The target is the carbon storage regulator from Pseudomonadota.

Target sequence: MLILTRRSGQSIRLMPDPGLDPATPIGDLFRGGPIQIYVWYMDEDRLRLGIEAPAKIVVLRDELLAKKR

Starting nanobody, numbered sequentially rather than by an antibody scheme: QVQLQESGGGLVMTGGSLRLSCAVSGRALDRYVVAWFRQAPGKEREFVSGMILKYELTYSADSVKDRFTISRDKTKNTVYLQMNSLKPEDTAVYYCAAMRVGRYLDLGEISEYDYWGQGTQVTVSS

All the structures and effects on binding here are computed, and none has been tested by experiment.

We begin in the binder's CDR3 with G102I, and with this mutation in place, the starting design is predicted to be outperformed. Glycine and isoleucine both only graze the target's V58, but the neighbors change. Binder R103 gains contact with target P54 and A55, and binder Y104 with target M1, while binder I52 loses target M15. Perhaps replacing a flexible glycine helps organize the loop. The G102I design becomes the current lead.

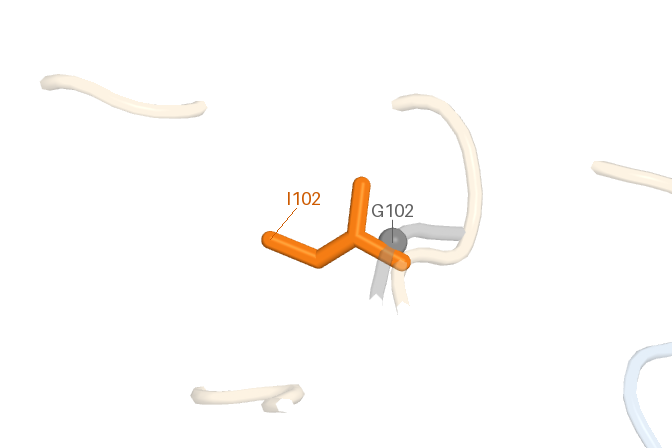
G102I, with no target residue near enough to draw; close-ups show the old side chain in gray, the new one in orange and any target residues in blue. Each close-up shows one of several predicted models, with close polar atoms joined by dashes; the text goes by what most predictions agree on, which may be fewer bonds.

As for V101T, next door, the binder ends up binding worse in the prediction. Valine rests against both P18 and V58 of the target, whereas threonine keeps only P18. The two side chains have nearly the same shape, so the likely cost is putting a hydroxyl where a methyl meets a nonpolar surface. We keep valine.

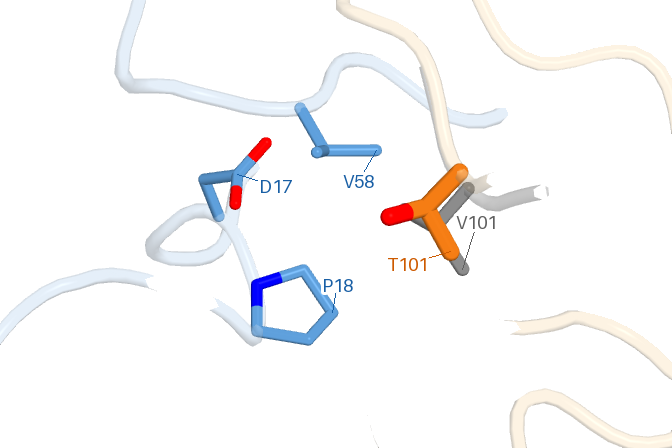
V101T, with target residues D17, P18 and V58.

Following I102L, predicted affinity decreases relative to the current lead. Leucine brushes target V58 just as isoleucine does, so the contacts don't explain it. One possibility is that isoleucine's branch at the beta carbon, right beside the backbone, encourages an extended shape that suits this loop. Isoleucine stays.

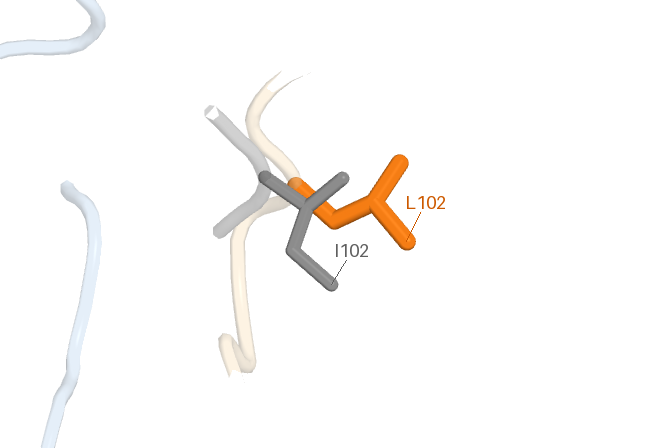
I102L, with no target residue close enough to show.

Computationally, the binder carrying R31L, in CDR1, compares favorably with the current lead. Arginine lies against G19 in a target loop, while leucine meets the adjacent P18, whose nonpolar ring is a natural partner for it. A salt bridge also appears between binder R100 and target D17. Either change could contribute, and we carry R31L forward alongside G102I.

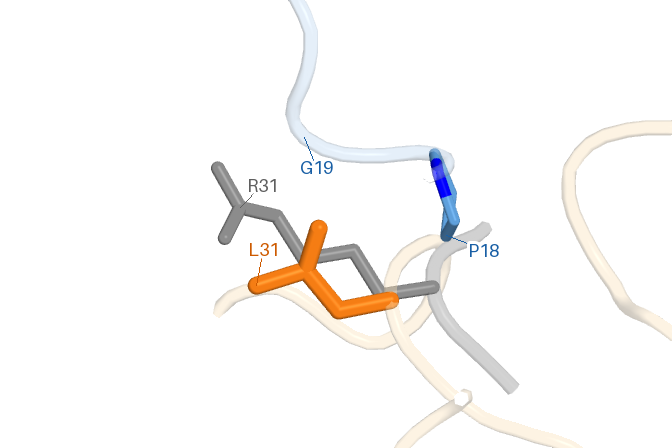
R31L, beside target residues P18 and G19.

If we make the reversion I102G, the current lead is expected to remain the better binder. The contact with target V58 is marginal either way. That agrees with the first round, now with L31 present, and again suggests an effect on the shape of CDR3 more than on direct packing. We retain I102.

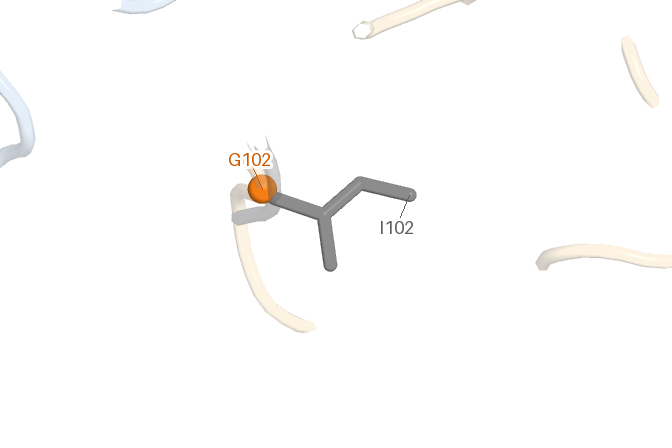
I102G, with no target residue within drawing range.

With V101G, also in CDR3, the binder ends up with far worse predicted binding. Glycine removes the side chain that spans target P18 and V58, and it frees the backbone as well. Both could matter, but this variant cannot be placed reliably on the target, so we have no new contacts to read. The mutation is dropped.

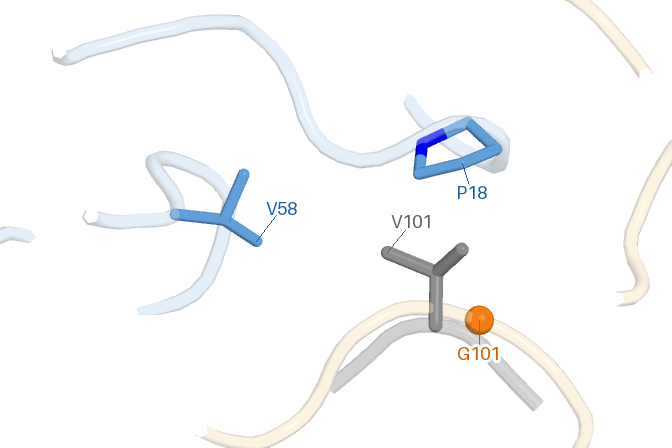
V101G, with target residues P18 and V58.

Modeled affinity after Y104E, further along CDR3, falls sharply. Tyrosine lies against the target's M1, L2 and V59 and hydrogen-bonds to the backbone of its A53. Glutamate retains only L2, and binder L57 also loses contact with target R13. A smaller, charged side chain seems a poor substitute for an aromatic ring on this largely hydrophobic patch. Tyrosine stays.

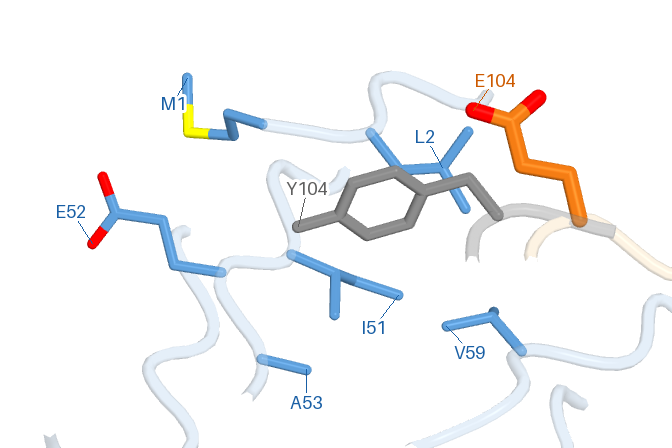
Y104E, among target residues M1, L2, I51, E52, A53 and V59.

In the calculation, the binder carrying R103F compares very unfavorably with the current lead. This CDR3 arginine sits against target A53 and A55, hydrogen-bonds to the A53 backbone, and pairs its own backbone with that of target V59. The phenylalanine variant gives no trustworthy bound arrangement. We can only suspect that a rigid ring fits badly where a long, flexible, polar chain lies, and we leave it behind.

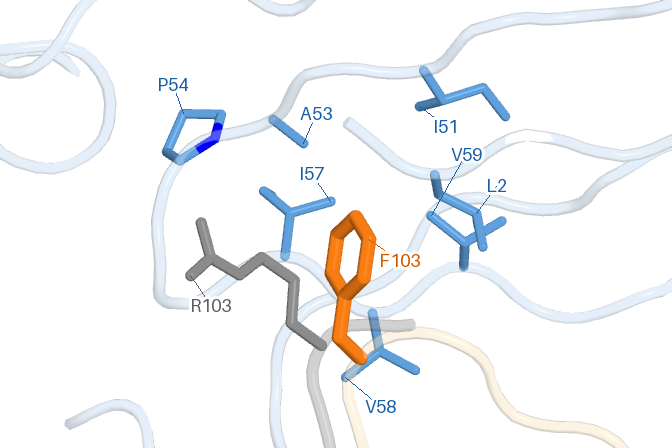
R103F, with target residues including A53, P54, I57 and V59.

If R103A goes ahead instead, the current lead is predicted to be the better binder. Alanine preserves the backbone hydrogen bond to target V59, which needs no particular side chain, but gives up the interactions with target A53 and A55. The penalty is smaller than with phenylalanine, suggesting that a short side chain is easier to accommodate than a ring. We keep arginine.

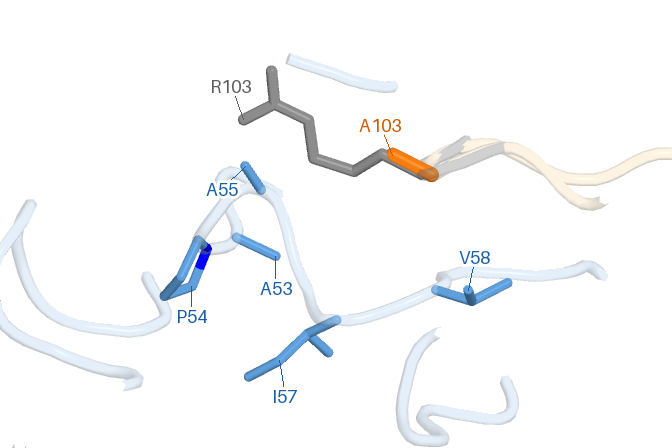
R103A, with target residues A53, P54, A55, I57 and V58.

As for R103P, the modeled binder ends up binding worse. Proline has no backbone NH, but its carbonyl can still accept a hydrogen bond, and the link to target V59 survives. As with alanine, the contacts with target A53 and A55 disappear, which is the simplest explanation for both results. The current lead is unchanged.

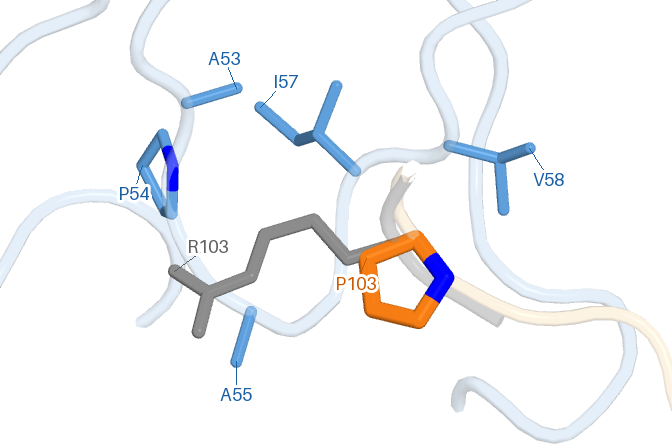
R103P, near target residues A53, P54, A55, I57 and V58.

Following R103K, computed affinity decreases. Lysine keeps the positive charge and reproduces arginine's contacts with target A53, A55 and V59. However, binder Y104 loses its hydrogen bond to the target's A53 backbone, even as binder D106 gains contact with target R61. Arginine's longer reach and flat guanidinium group may support the local geometry in a way that none of these replacements does. R103 remains.

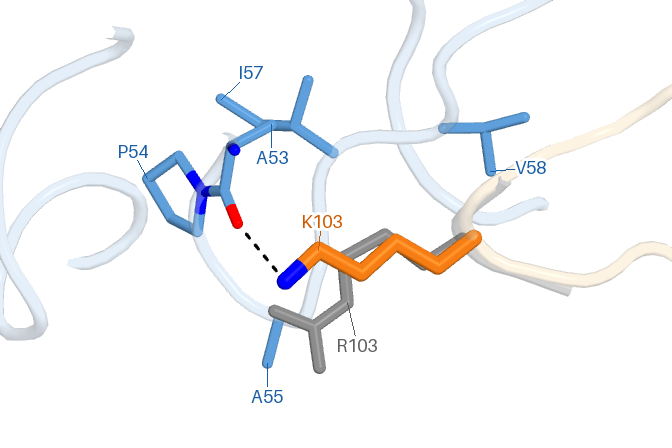
R103K, alongside target residues A53, P54, A55, I57 and V58.

Computationally, the binder carrying D30M, in CDR1, binds comparably to the current lead. Aspartate and methionine each make only glancing contact with target P18. When a charged side chain and a hydrophobic one do about equally well, the position probably contributes little to the interface. With no gain, D30 stays.

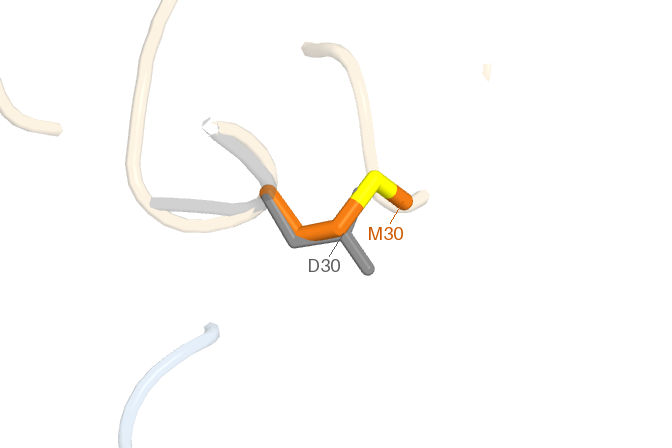
D30M, with no target residue near enough to appear.

Make L105F in CDR3, and the current lead is predicted to be by far the better binder. The contacts don't account for this. Phenylalanine keeps leucine's packing against target V58 and L60 and its backbone hydrogen bond to target V59, and even adds a backbone bond to target R61. The ring may be too bulky to sit comfortably against this strand, so we should be wary of judging a design by added contacts alone. We keep leucine.

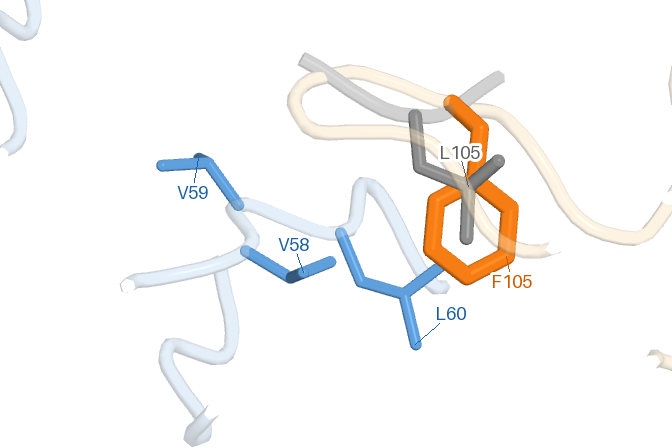
L105F, with target residues V58, V59 and L60.

With I102V, the binder is expected to end up binding about as well as before. Valine, like isoleucine, only skims target V58. Now we can compare the variants at this position: the beta-branched residues do similarly, while leucine and glycine do worse. That fits a preference for branching near the backbone. The current lead keeps isoleucine.

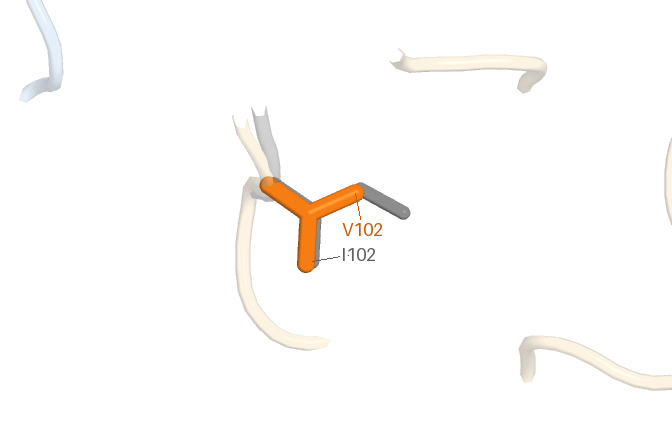
I102V, with no target residue close enough to draw.

Predicted affinity following Y55R, in CDR2, is roughly maintained. Tyrosine lies against target M15 and hydrogen-bonds to the backbone of target P16. Arginine manages only a faint contact with M15, and binder L57 loses target R13. These losses don't explain the tie, though they suggest that tyrosine's interactions here are dispensable. The mutation is not adopted.

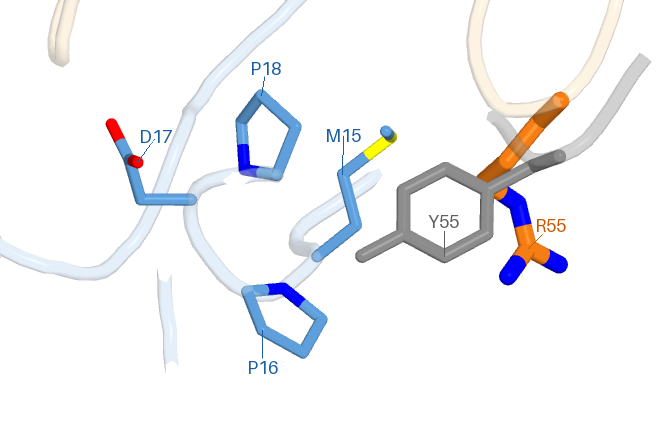
Y55R, beside target residues M15, P16, D17 and P18.

In the model, the binder carrying V101A compares unfavorably with the current lead. Alanine still reaches target P18 but loses target V58, just as threonine does. Glycine, with no side chain, fares much worse than either. The series suggests that this position needs enough nonpolar bulk to span both target residues, and valine stays.

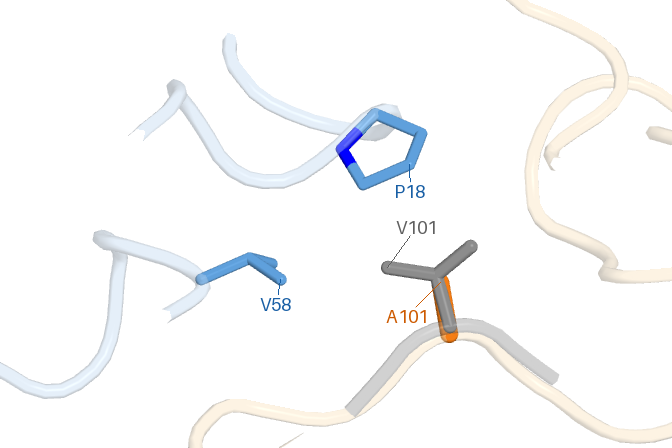
V101A, shown with target residues P18 and V58.

If Y59Q goes ahead in CDR2, the current lead is predicted to be outperformed. Tyrosine makes only light contact with target L60, R61 and E63, and glutamine makes similarly light contact with target R61, E63 and L65. No firm new interaction explains the gain. A smaller, flexible, polar side chain may simply sit more easily beside this partly charged stretch. Y59Q joins G102I and R31L in the current lead.

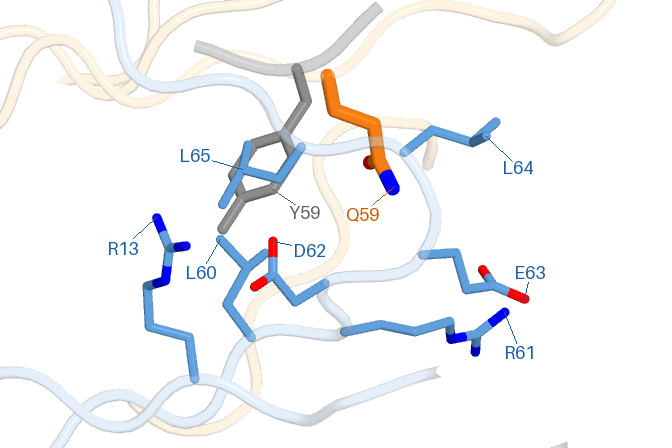
Y59Q, with target R13 and the target stretch from L60 to L65.

As for L107R, in CDR3, the binder ends up with weaker predicted binding. Leucine just grazes target L60. Arginine also approaches the target's R61 and D62, but forms no salt bridge. It may be bringing a positive charge near R61 without a firm partner to compensate. We keep leucine.

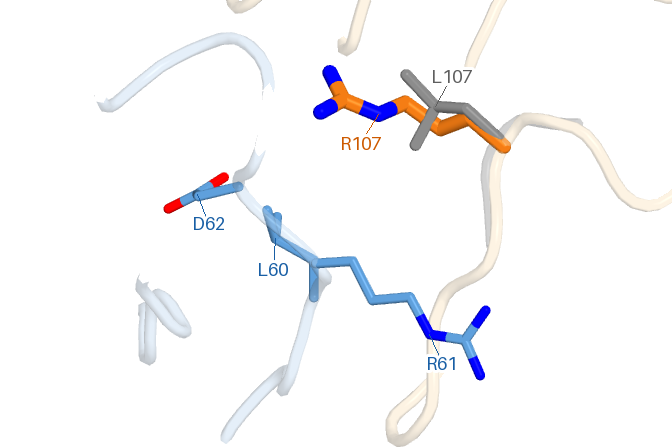
L107R, near target residues L60, R61 and D62.

Following R100K, also in CDR3, modeled affinity decreases against the current lead. Arginine forms a salt bridge with target D17, whereas lysine holds no consistent contact with the target. Binder L107 settles against target L60, apparently without making up the loss. Since the charge is unchanged, arginine's reach and hydrogen-bonding geometry probably matter, and R100 stays.

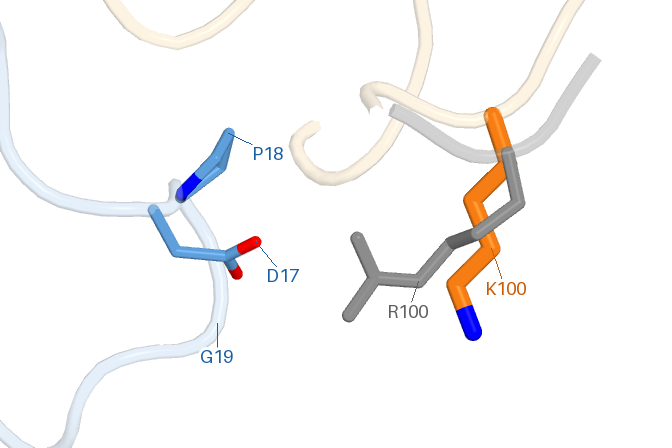
R100K, with target residues D17, P18 and G19.

So the best design overall carries R31L/Y59Q/G102I. It is predicted to bind far better than the starting nanobody, with moderate confidence in the modeled interface.

Final sequence: QVQLQESGGGLVMTGGSLRLSCAVSGRALDLYVVAWFRQAPGKEREFVSGMILKYELTQSADSVKDRFTISRDKTKNTVYLQMNSLKPEDTAVYYCAAMRVIRYLDLGEISEYDYWGQGTQVTVSS

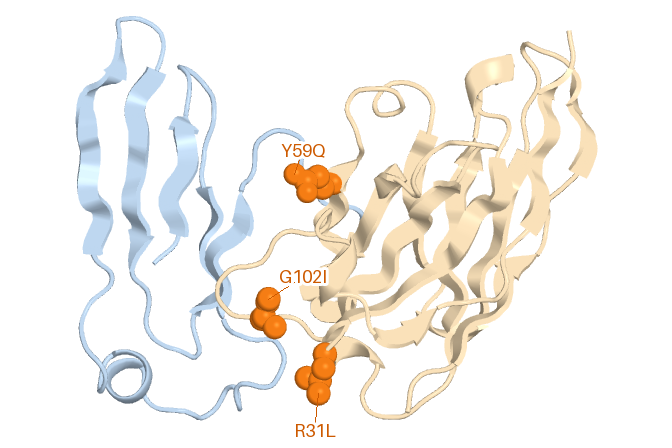
The whole final complex, with the target in pale blue, the binder in pale orange and the side chains of R31L/Y59Q/G102I as orange spheres.

What, then, does this target want from a binder? The predictions favor a CDR3 that pairs its backbone with target V59 and covers the nonpolar surface around it. On the binder, that means valine at 101 to span target P18 and V58, arginine at 103 to reach target A53 and A55, tyrosine at 104 to cover target M1, L2 and V59, and leucine at 105 against target V58 and L60. Position 102 does best with isoleucine or valine, probably because they shape the loop.

Around that core, the predictions favor leucine at binder position 31 against target P18, arginine at 100 for the salt bridge to target D17, and glutamine over tyrosine at 59. Binder positions 30 and 55 look more tolerant, though each has been tried with only one replacement.

They argue against shrinking binder position 101 or making it polar, glycine or leucine at 102, phenylalanine at 103 or 105, alanine or proline at 103, glutamate at 104, and arginine at 107. Even lysine for arginine, at 100 or 103, lowers predicted affinity, so preserving the charge appears insufficient without the shape that goes with it.